Design review of an antibody Fv against a bacterial acylphosphatase

A leucine on a loop, just past a pair of helical lysines, stands out in this heavily charged site on a bacterial acylphosphatase.

Target sequence: MSKENLKHLTVKIYGRVQGINFRSSAREEAENLNIKGFVRNERDDSVLIEAEGTKENLEELLAWCKKGPLRAEVERVEIEEKDIVGYKNFEIQYS

Starting Fv: VH: EVQLVESGGGLVQPKGSLKLSCAASGFTSNDQAMNWVRQAPGKGLEWVARIVSKNLNYATYYADSVKDRFTISRDDSQSMLYLQMNNLKTEDTAMYYCVRTERVKMSSGYVYLDYYWGQGTLVTVSA VL: DIQMTQSTSSLSASLGDRVTISCRASQDIYAFLNWYQQKPDGTVKVLIYYAKKLLSGVPSRFSGSGSGTDYSLTISNLEQEDIATYFCQQDLGYPYTFGGGTKLEIK

Predicted starting complex, target first:
Amino acid sequence: MSKENLKHLTVKIYGRVQGINFRSSAREEAENLNIKGFVRNERDDSVLIEAEGTKENLEELLAWCKKGPLRAEVERVEIEEKDIVGYKNFEIQYS
Amino acid sequence: EVQLVESGGGLVQPKGSLKLSCAASGFTSNDQAMNWVRQAPGKGLEWVARIVSKNLNYATYYADSVKDRFTISRDDSQSMLYLQMNNLKTEDTAMYYCVRTERVKMSSGYVYLDYYWGQGTLVTVSA
Amino acid sequence: DIQMTQSTSSLSASLGDRVTISCRASQDIYAFLNWYQQKPDGTVKVLIYYAKKLLSGVPSRFSGSGSGTDYSLTISNLEQEDIATYFCQQDLGYPYTFGGGTKLEIK
Repeated sequence: MSKENLKHLTVKIYGRVQGINFRSSAREEAENLNIKGFVRNERDDSVLIEAEGTKENLEELLAWCKKGPLRAEVERVEIEEKDIVGYKNFEIQYS
Repeated sequence: EVQLVESGGGLVQPKGSLKLSCAASGFTSNDQAMNWVRQAPGKGLEWVARIVSKNLNYATYYADSVKDRFTISRDDSQSMLYLQMNNLKTEDTAMYYCVRTERVKMSSGYVYLDYYWGQGTLVTVSA
Repeated sequence: DIQMTQSTSSLSASLGDRVTISCRASQDIYAFLNWYQQKPDGTVKVLIYYAKKLLSGVPSRFSGSGSGTDYSLTISNLEQEDIATYFCQQDLGYPYTFGGGTKLEIK
């Protein structure tokens, strides 16, 4: 039997969110919450997070995303639920 | 002392037009999102429109019920928010509130809340 | 659009009571939910953001709870100044929608 009920959320974070350590801060938050996936800057100036974890821990990550790191100005967050991929860690992607 | 003061409400006939204004004073900057929220008599609150800061290119958002009829705009040099209302309908009758988003400081960042509300200006759409 | 439902439109209680106001979203809103108080004179203020987090200056007798689609606001030890209409609002996505409101009266 599964020990946890895992979900996958795709999260796009809009605002003044690039170039201010958002990705490294997101990795730290995700690791503290045992969330797997990755974070990446997008061409439309947003930050993309693919996140897998328990619903409770994902909600904690989303609460953080609404704030961001100190220099962030988060205007909105878009969320889409997707199928589990099975990420093994949480990485920063540069492509 | 921070303050939001709406004006420009009044009685107007269906299909008419009206422009609402909101004067903001006492704020240290004009870099926050602004909204219009309305309340029909005896009813609940309804978000109408939002315009974000200059840093976010003044992007605008509208409720479906007013899209293509209402236009939100702002003049940061005069600390003004506007709502141009065209093709008015009786269901647009409401108290219209100017609402400013506030960046509330947290231990590790900021959160944005619709924190400051004006007193409202009444729009009545009646034949 | 995300629909927000407050099934109780009005509620009467005695001073000192504990009251709970319910709010349901038409879809999971991931705790992106705020609670507003509108006093009889029309003054509106935010009480709670992100479902559970109390703003500075709001009395500790106010608390929020819930997740997924079901949320609530609880007022313990009800006081005369708590006479107001209470609105939930989702801020997950545009258009930001409010519940219909729950008017609280003291017996």

HC and LC mark the binder's heavy and light chains, and numbering runs sequentially along each chain. All structures and binding effects here are computed, not measured.

In the starting model, LC Y30 lies against target L9, L62 and I79, and LC F32 against target K66 and V77. Salt bridges join LC D91 to target K66, LC D28 to target K55, and HC R50 to target E75.

Round 1. HC S53I with LC L92T greatly weakens predicted binding relative to the start. LC T92 keeps the leucine's contact with target I79 and adds a backbone hydrogen bond, while HC I53 loses the serine's faint touch on target E73. These small differences do not explain the drop.

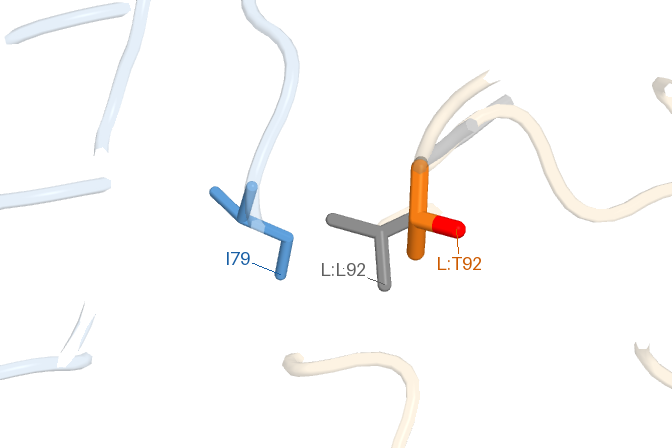
LC L92T beside target I79, with the old side chain gray, the new one orange and the target blue. These views use one predicted model apiece and draw its polar contacts as dashes; the discussion ignores those that don't recur across predictions.

Round 2. For HC S108A with LC Y30D, the prediction is that binding is sharply down. No reliable placement of the Fv emerges. HC S108 only grazed target K67, whereas LC Y30 covered hydrophobic side chains, so a charge on that patch is the likelier cause.

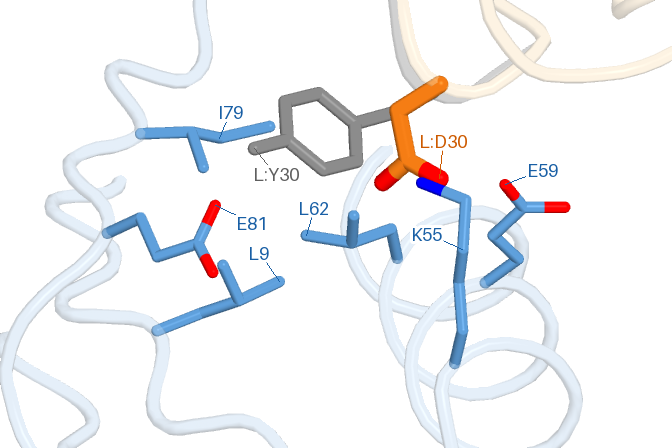
LC Y30D, overlaid on the earlier pose, near target L9, L62 and I79.

Round 3. In the modelled complex, the variant with HC N55Y and LC D28E binds about as favorably as the best design so far. HC Y55 rests on target R16, which the asparagine hardly reached. LC E28 loses the salt bridge to target K55 and stays near the like-charged target E59. Gain and loss may cancel.

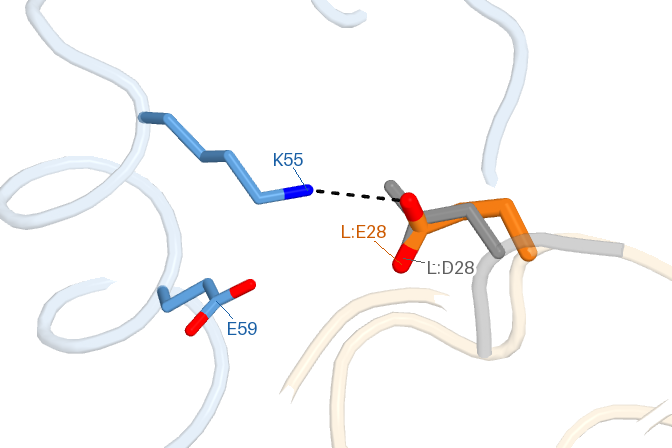
LC D28E with target K55 and E59.

Round 4. Following HC S108Y and HC Y112W, the target is expected to be bound about as well as before. The larger rings find nothing new: HC 108 still brushes target K67, and HC 112 still leans on target E73. LC Y94 loses its hydrogen bond to target E75.

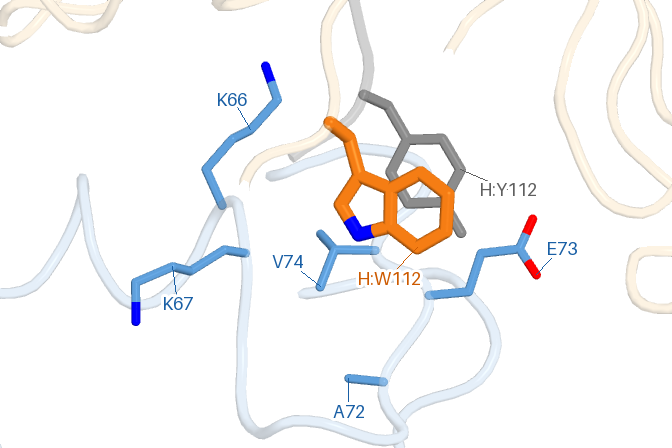
HC Y112W near target K66, K67 and E73.

Round 5. HC G109L with HC Y110F weakens predicted binding severely. HC 110 gives up its packing on target L70, and both new side chains merely skim target K67. Contacts from HC Y112 to target E73 and LC F32 to target V77 also go. The loop may need the glycine's flexibility or the tyrosine's hydroxyl.

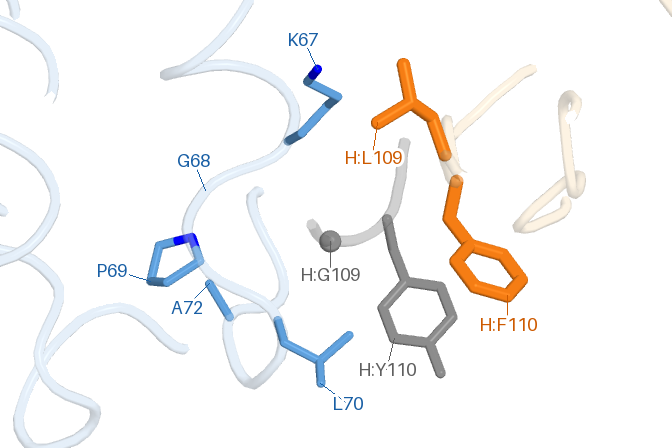
HC G109L and Y110F beside target K67, P69 and L70.

Round 6. The computed call for HC L56H is that binding is far down. The leucine packs against target G15 and E75, but histidine scarcely reaches either, and LC Y94 loses its hydrogen bond to target E75. This lone change suggests that an aliphatic side chain fits beside the target's glycine better than a polar ring.

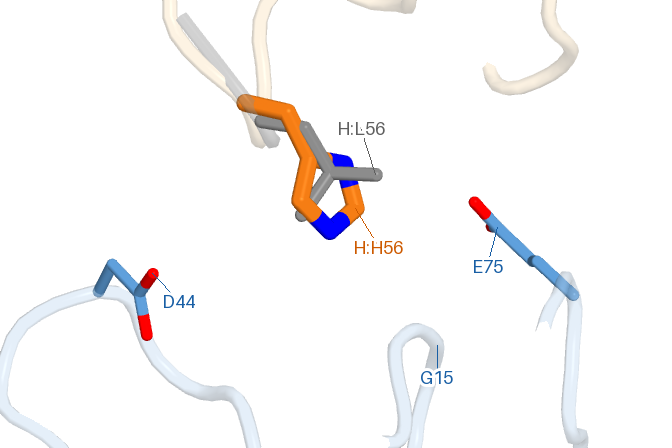
HC L56H with target G15, D44 and E75.

Round 7. In simulation, the variant with HC V52Y and LC Y30I is predicted to bind much less favorably than the best design so far. It has no dependable pose. Tyrosine may crowd the spot where HC V52 met target E75, or isoleucine may cover the hydrophobic patch less well than LC Y30 did.

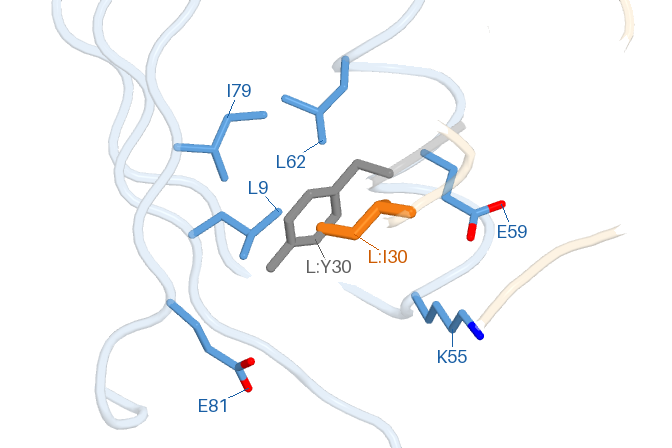
LC Y30I near target L9, L62 and I79.

Round 8. Following LC Y30K and LC Y94M, the target is predicted to be bound far worse. The new contacts are uncertain because the pose is. Lysine brings charge to the hydrophobic patch, while methionine lacks the hydroxyl and ring of LC Y94, which bonded to target E75 and lay on target R76.

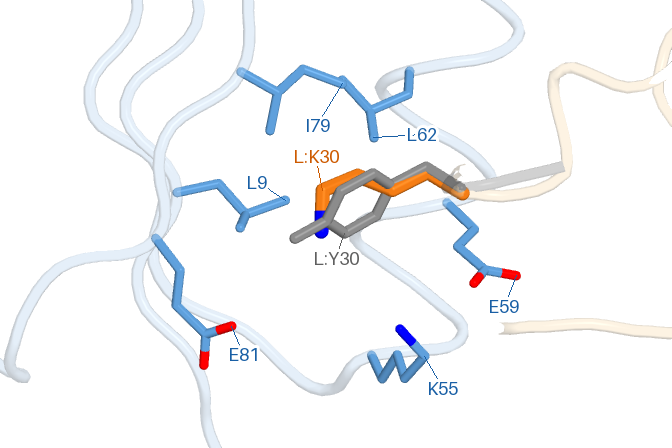
LC Y30K, overlaid on the earlier pose, near target L9, L62 and I79.

Round 9. HC G109S with LC D28N has essentially no effect on predicted binding. Serine reaches target K67, where glycine had no lasting contact. Asparagine drops both the salt bridge to target K55 and the likely repulsion from target E59, plausibly an even trade. The starting design remains the base.

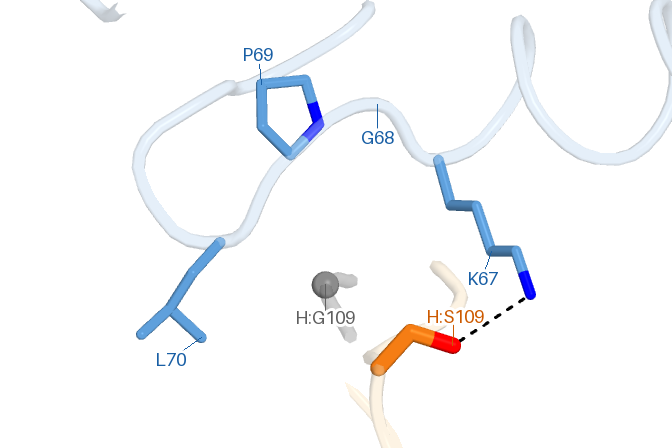
HC G109S beside target K67, G68, P69 and L70.

Round 10. For HC M106D with LC A31V, predicted binding is up, and both changes are carried forward. Valine packs on target E59, which alanine did not engage, while HC 106 has no stable contact in either form. HC L56 gains target E73 and HC Y61 bonds to target E75, though other contacts lapse, including HC Y112 on target E73. The valine's added surface may help, but it is not tested alone.

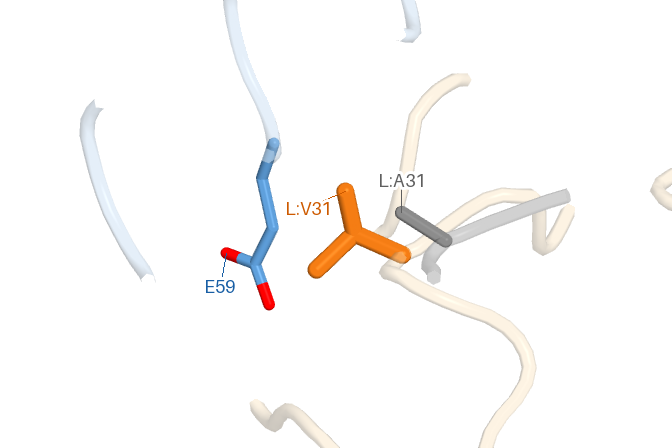
LC A31V with target E59.

Round 11. In the modelled complex, the HC Y112Q variant is predicted to bind more favorably than the best design so far, and it takes that design's place. Both residues only graze target K67. Elsewhere, HC V111 gains target K67, HC K105 gains target L70, and the HC A33 backbone bonds to target E73, while LC D28 loses target K55 and LC Y30 loses target L9. Removing the ring may let the loop settle closer.

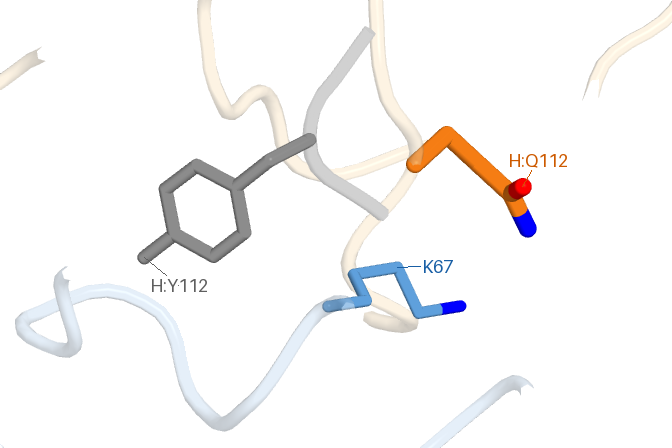
HC Y112Q with target K67.

Round 12. Following HC R50Q and HC S53N, the target is expected to be bound worse. By now HC R50 only brushes target V74, and glutamine makes no lasting contact. HC S53 holds target E73 through both backbone and side chain, and asparagine keeps only the side-chain bond. Backbone bonding between HC A33 and target E73, and between LC Y94 and target E75, also goes, perhaps outweighing new contacts from HC N55 and L56.

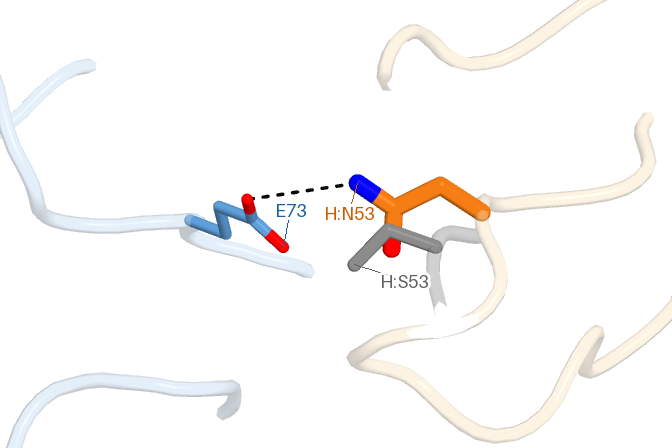
HC S53N with target E73.

Round 13. HC D31E with LC F32W greatly weakens predicted binding. HC 31 stays peripheral. Tryptophan keeps target L62 and K66, bonds to the backbone of the former and trades target I79 for V77, but LC D91 loses its backbone bond to target K66. The bigger ring may disturb its neighbors.

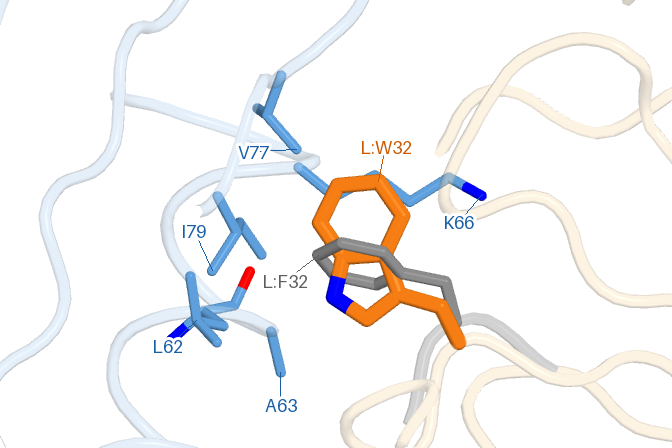
LC F32W among target L62, K66, V77 and I79.

Round 14. The computed call for HC S53G with LC Y30S is that binding is steeply down. No trustworthy pose is found. Glycine removes the hydroxyl that bonded to target E73, and serine removes the ring that covered target L62 and I79. Either loss could be responsible.

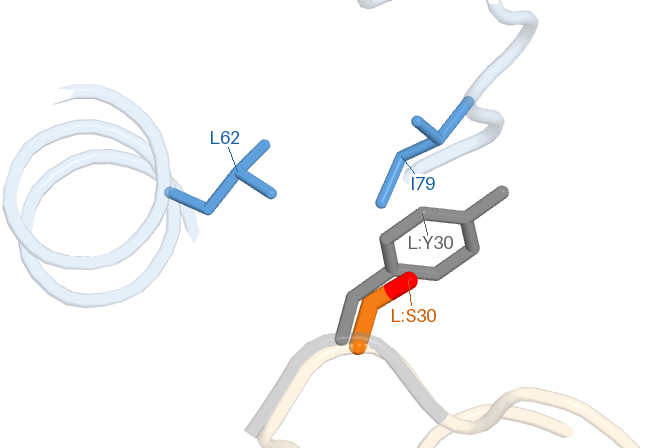
LC Y30S, overlaid on the earlier pose, with target L62 and I79.

Round 15. In simulation, the variant with HC L113D and LC L92M is predicted to bind more favorably, and it becomes the best design so far. Flexible methionine packs on target I79, which leucine was by now barely reaching. HC D113 keeps the contact with target K67 and offers a complementary charge, though no salt bridge appears. HC R103 gains target K67 and a bond to the target P69 backbone, as HC K105 leaves target L70. Either change may contribute.

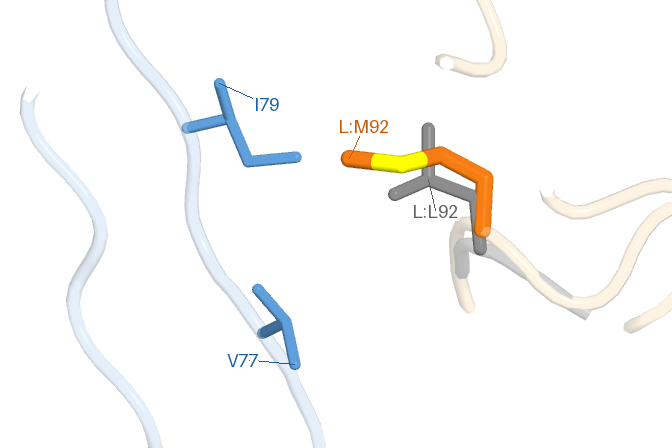
LC L92M with target V77 and I79.

Round 16. Following HC S53F and LC Y50P, the target is predicted to be bound worse than by the best design so far. Phenylalanine touches target E73 without the serine's hydrogen bonds, and proline keeps target A63 but loses target K66. HC L56 and Y61 also shed contacts. New salt bridges from HC D31 to target R16 and HC R50 to target E75 apparently do not compensate.

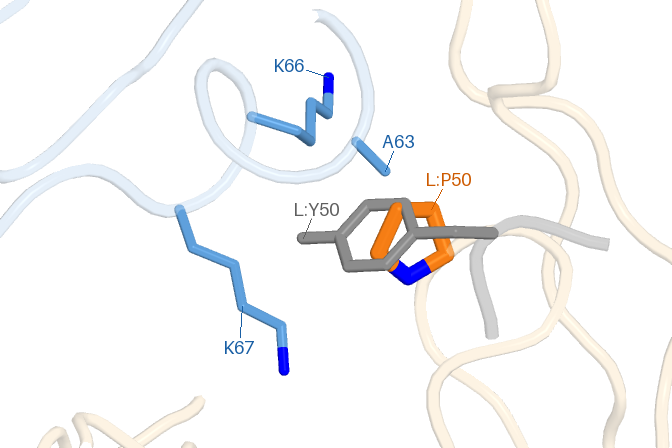
LC Y50P with target A63, K66 and K67.

Round 17. LC Y30F with LC D91P weakens predicted binding. Phenylalanine preserves the packing on target L62 and I79. Proline forfeits both the salt bridge and the backbone bond to target K66, and nearby LC M92 and Y94 lose their holds on target I79 and E75. The contacts point to the proline, although it is not isolated.

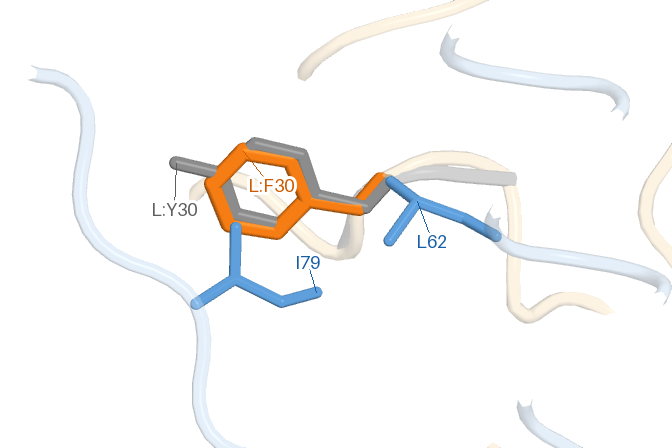
LC Y30F with target L62 and I79.

Round 18. For HC N55D with HC V111W, predicted binding is about flat, and neither change is kept. Aspartate adds a salt bridge to the existing contact with target R16. Tryptophan retains target L70 and the backbone bond to target K67 but no longer packs on that lysine, which may offset the gain.

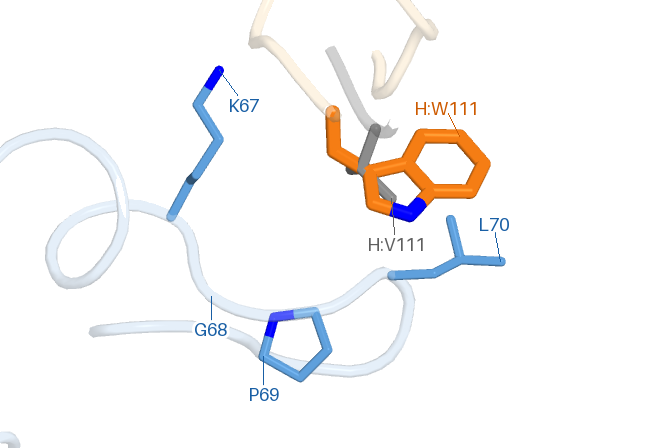
HC V111W beside target K67, G68, P69 and L70.

The best design overall comes from round 15 and carries HC M106D, Y112Q and L113D with LC A31V and L92M. It is predicted to bind far better than the start, with a confidently modelled interface.

Final Fv: VH: EVQLVESGGGLVQPKGSLKLSCAASGFTSNDQAMNWVRQAPGKGLEWVARIVSKNLNYATYYADSVKDRFTISRDDSQSMLYLQMNNLKTEDTAMYYCVRTERVKDSSGYVQDDYYWGQGTLVTVSA VL: DIQMTQSTSSLSASLGDRVTISCRASQDIYVFLNWYQQKPDGTVKVLIYYAKKLLSGVPSRFSGSGSGTDYSLTISNLEQEDIATYFCQQDMGYPYTFGGGTKLEIK

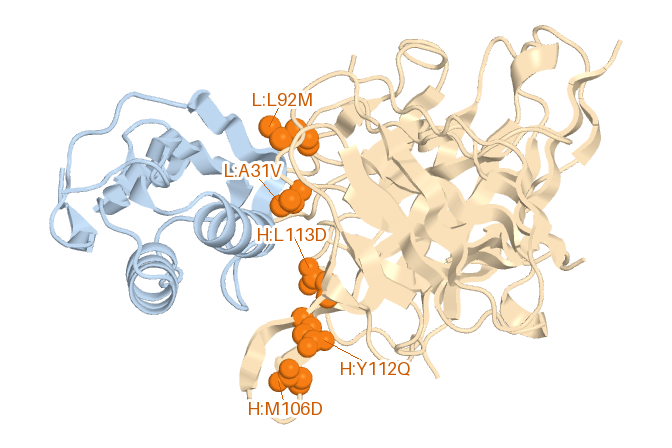
The final complex, with the target pale blue, the binder pale orange and the changed side chains as orange spheres.

The predictions favor aromatic cover for target L62 and I79, from tyrosine at LC 30 and phenylalanine at LC 32, flanked by valine at LC 31 and methionine at LC 92. Target K66 appears best served by aspartate at LC 91 and tyrosine at LC 50. Along the target's strands, the models favor a small hydrogen-bonding serine at HC 53 for target E73, leucine at HC 56 against target G15, and tyrosines at HC 61 and LC 94 for target E75. HC R103, V111 and D113 hold the stretch from target K67 to L70, with glutamine preferred to tyrosine at HC 112.

The predictions argue against histidine at HC 56 and, less directly because the changes came in pairs, against nonaromatic residues at LC 30, tryptophan at LC 32, proline at LC 50 or 91, replacing HC S53, and combining HC G109L with Y110F. Variants that add a salt bridge to target R16 bring no net computed gain.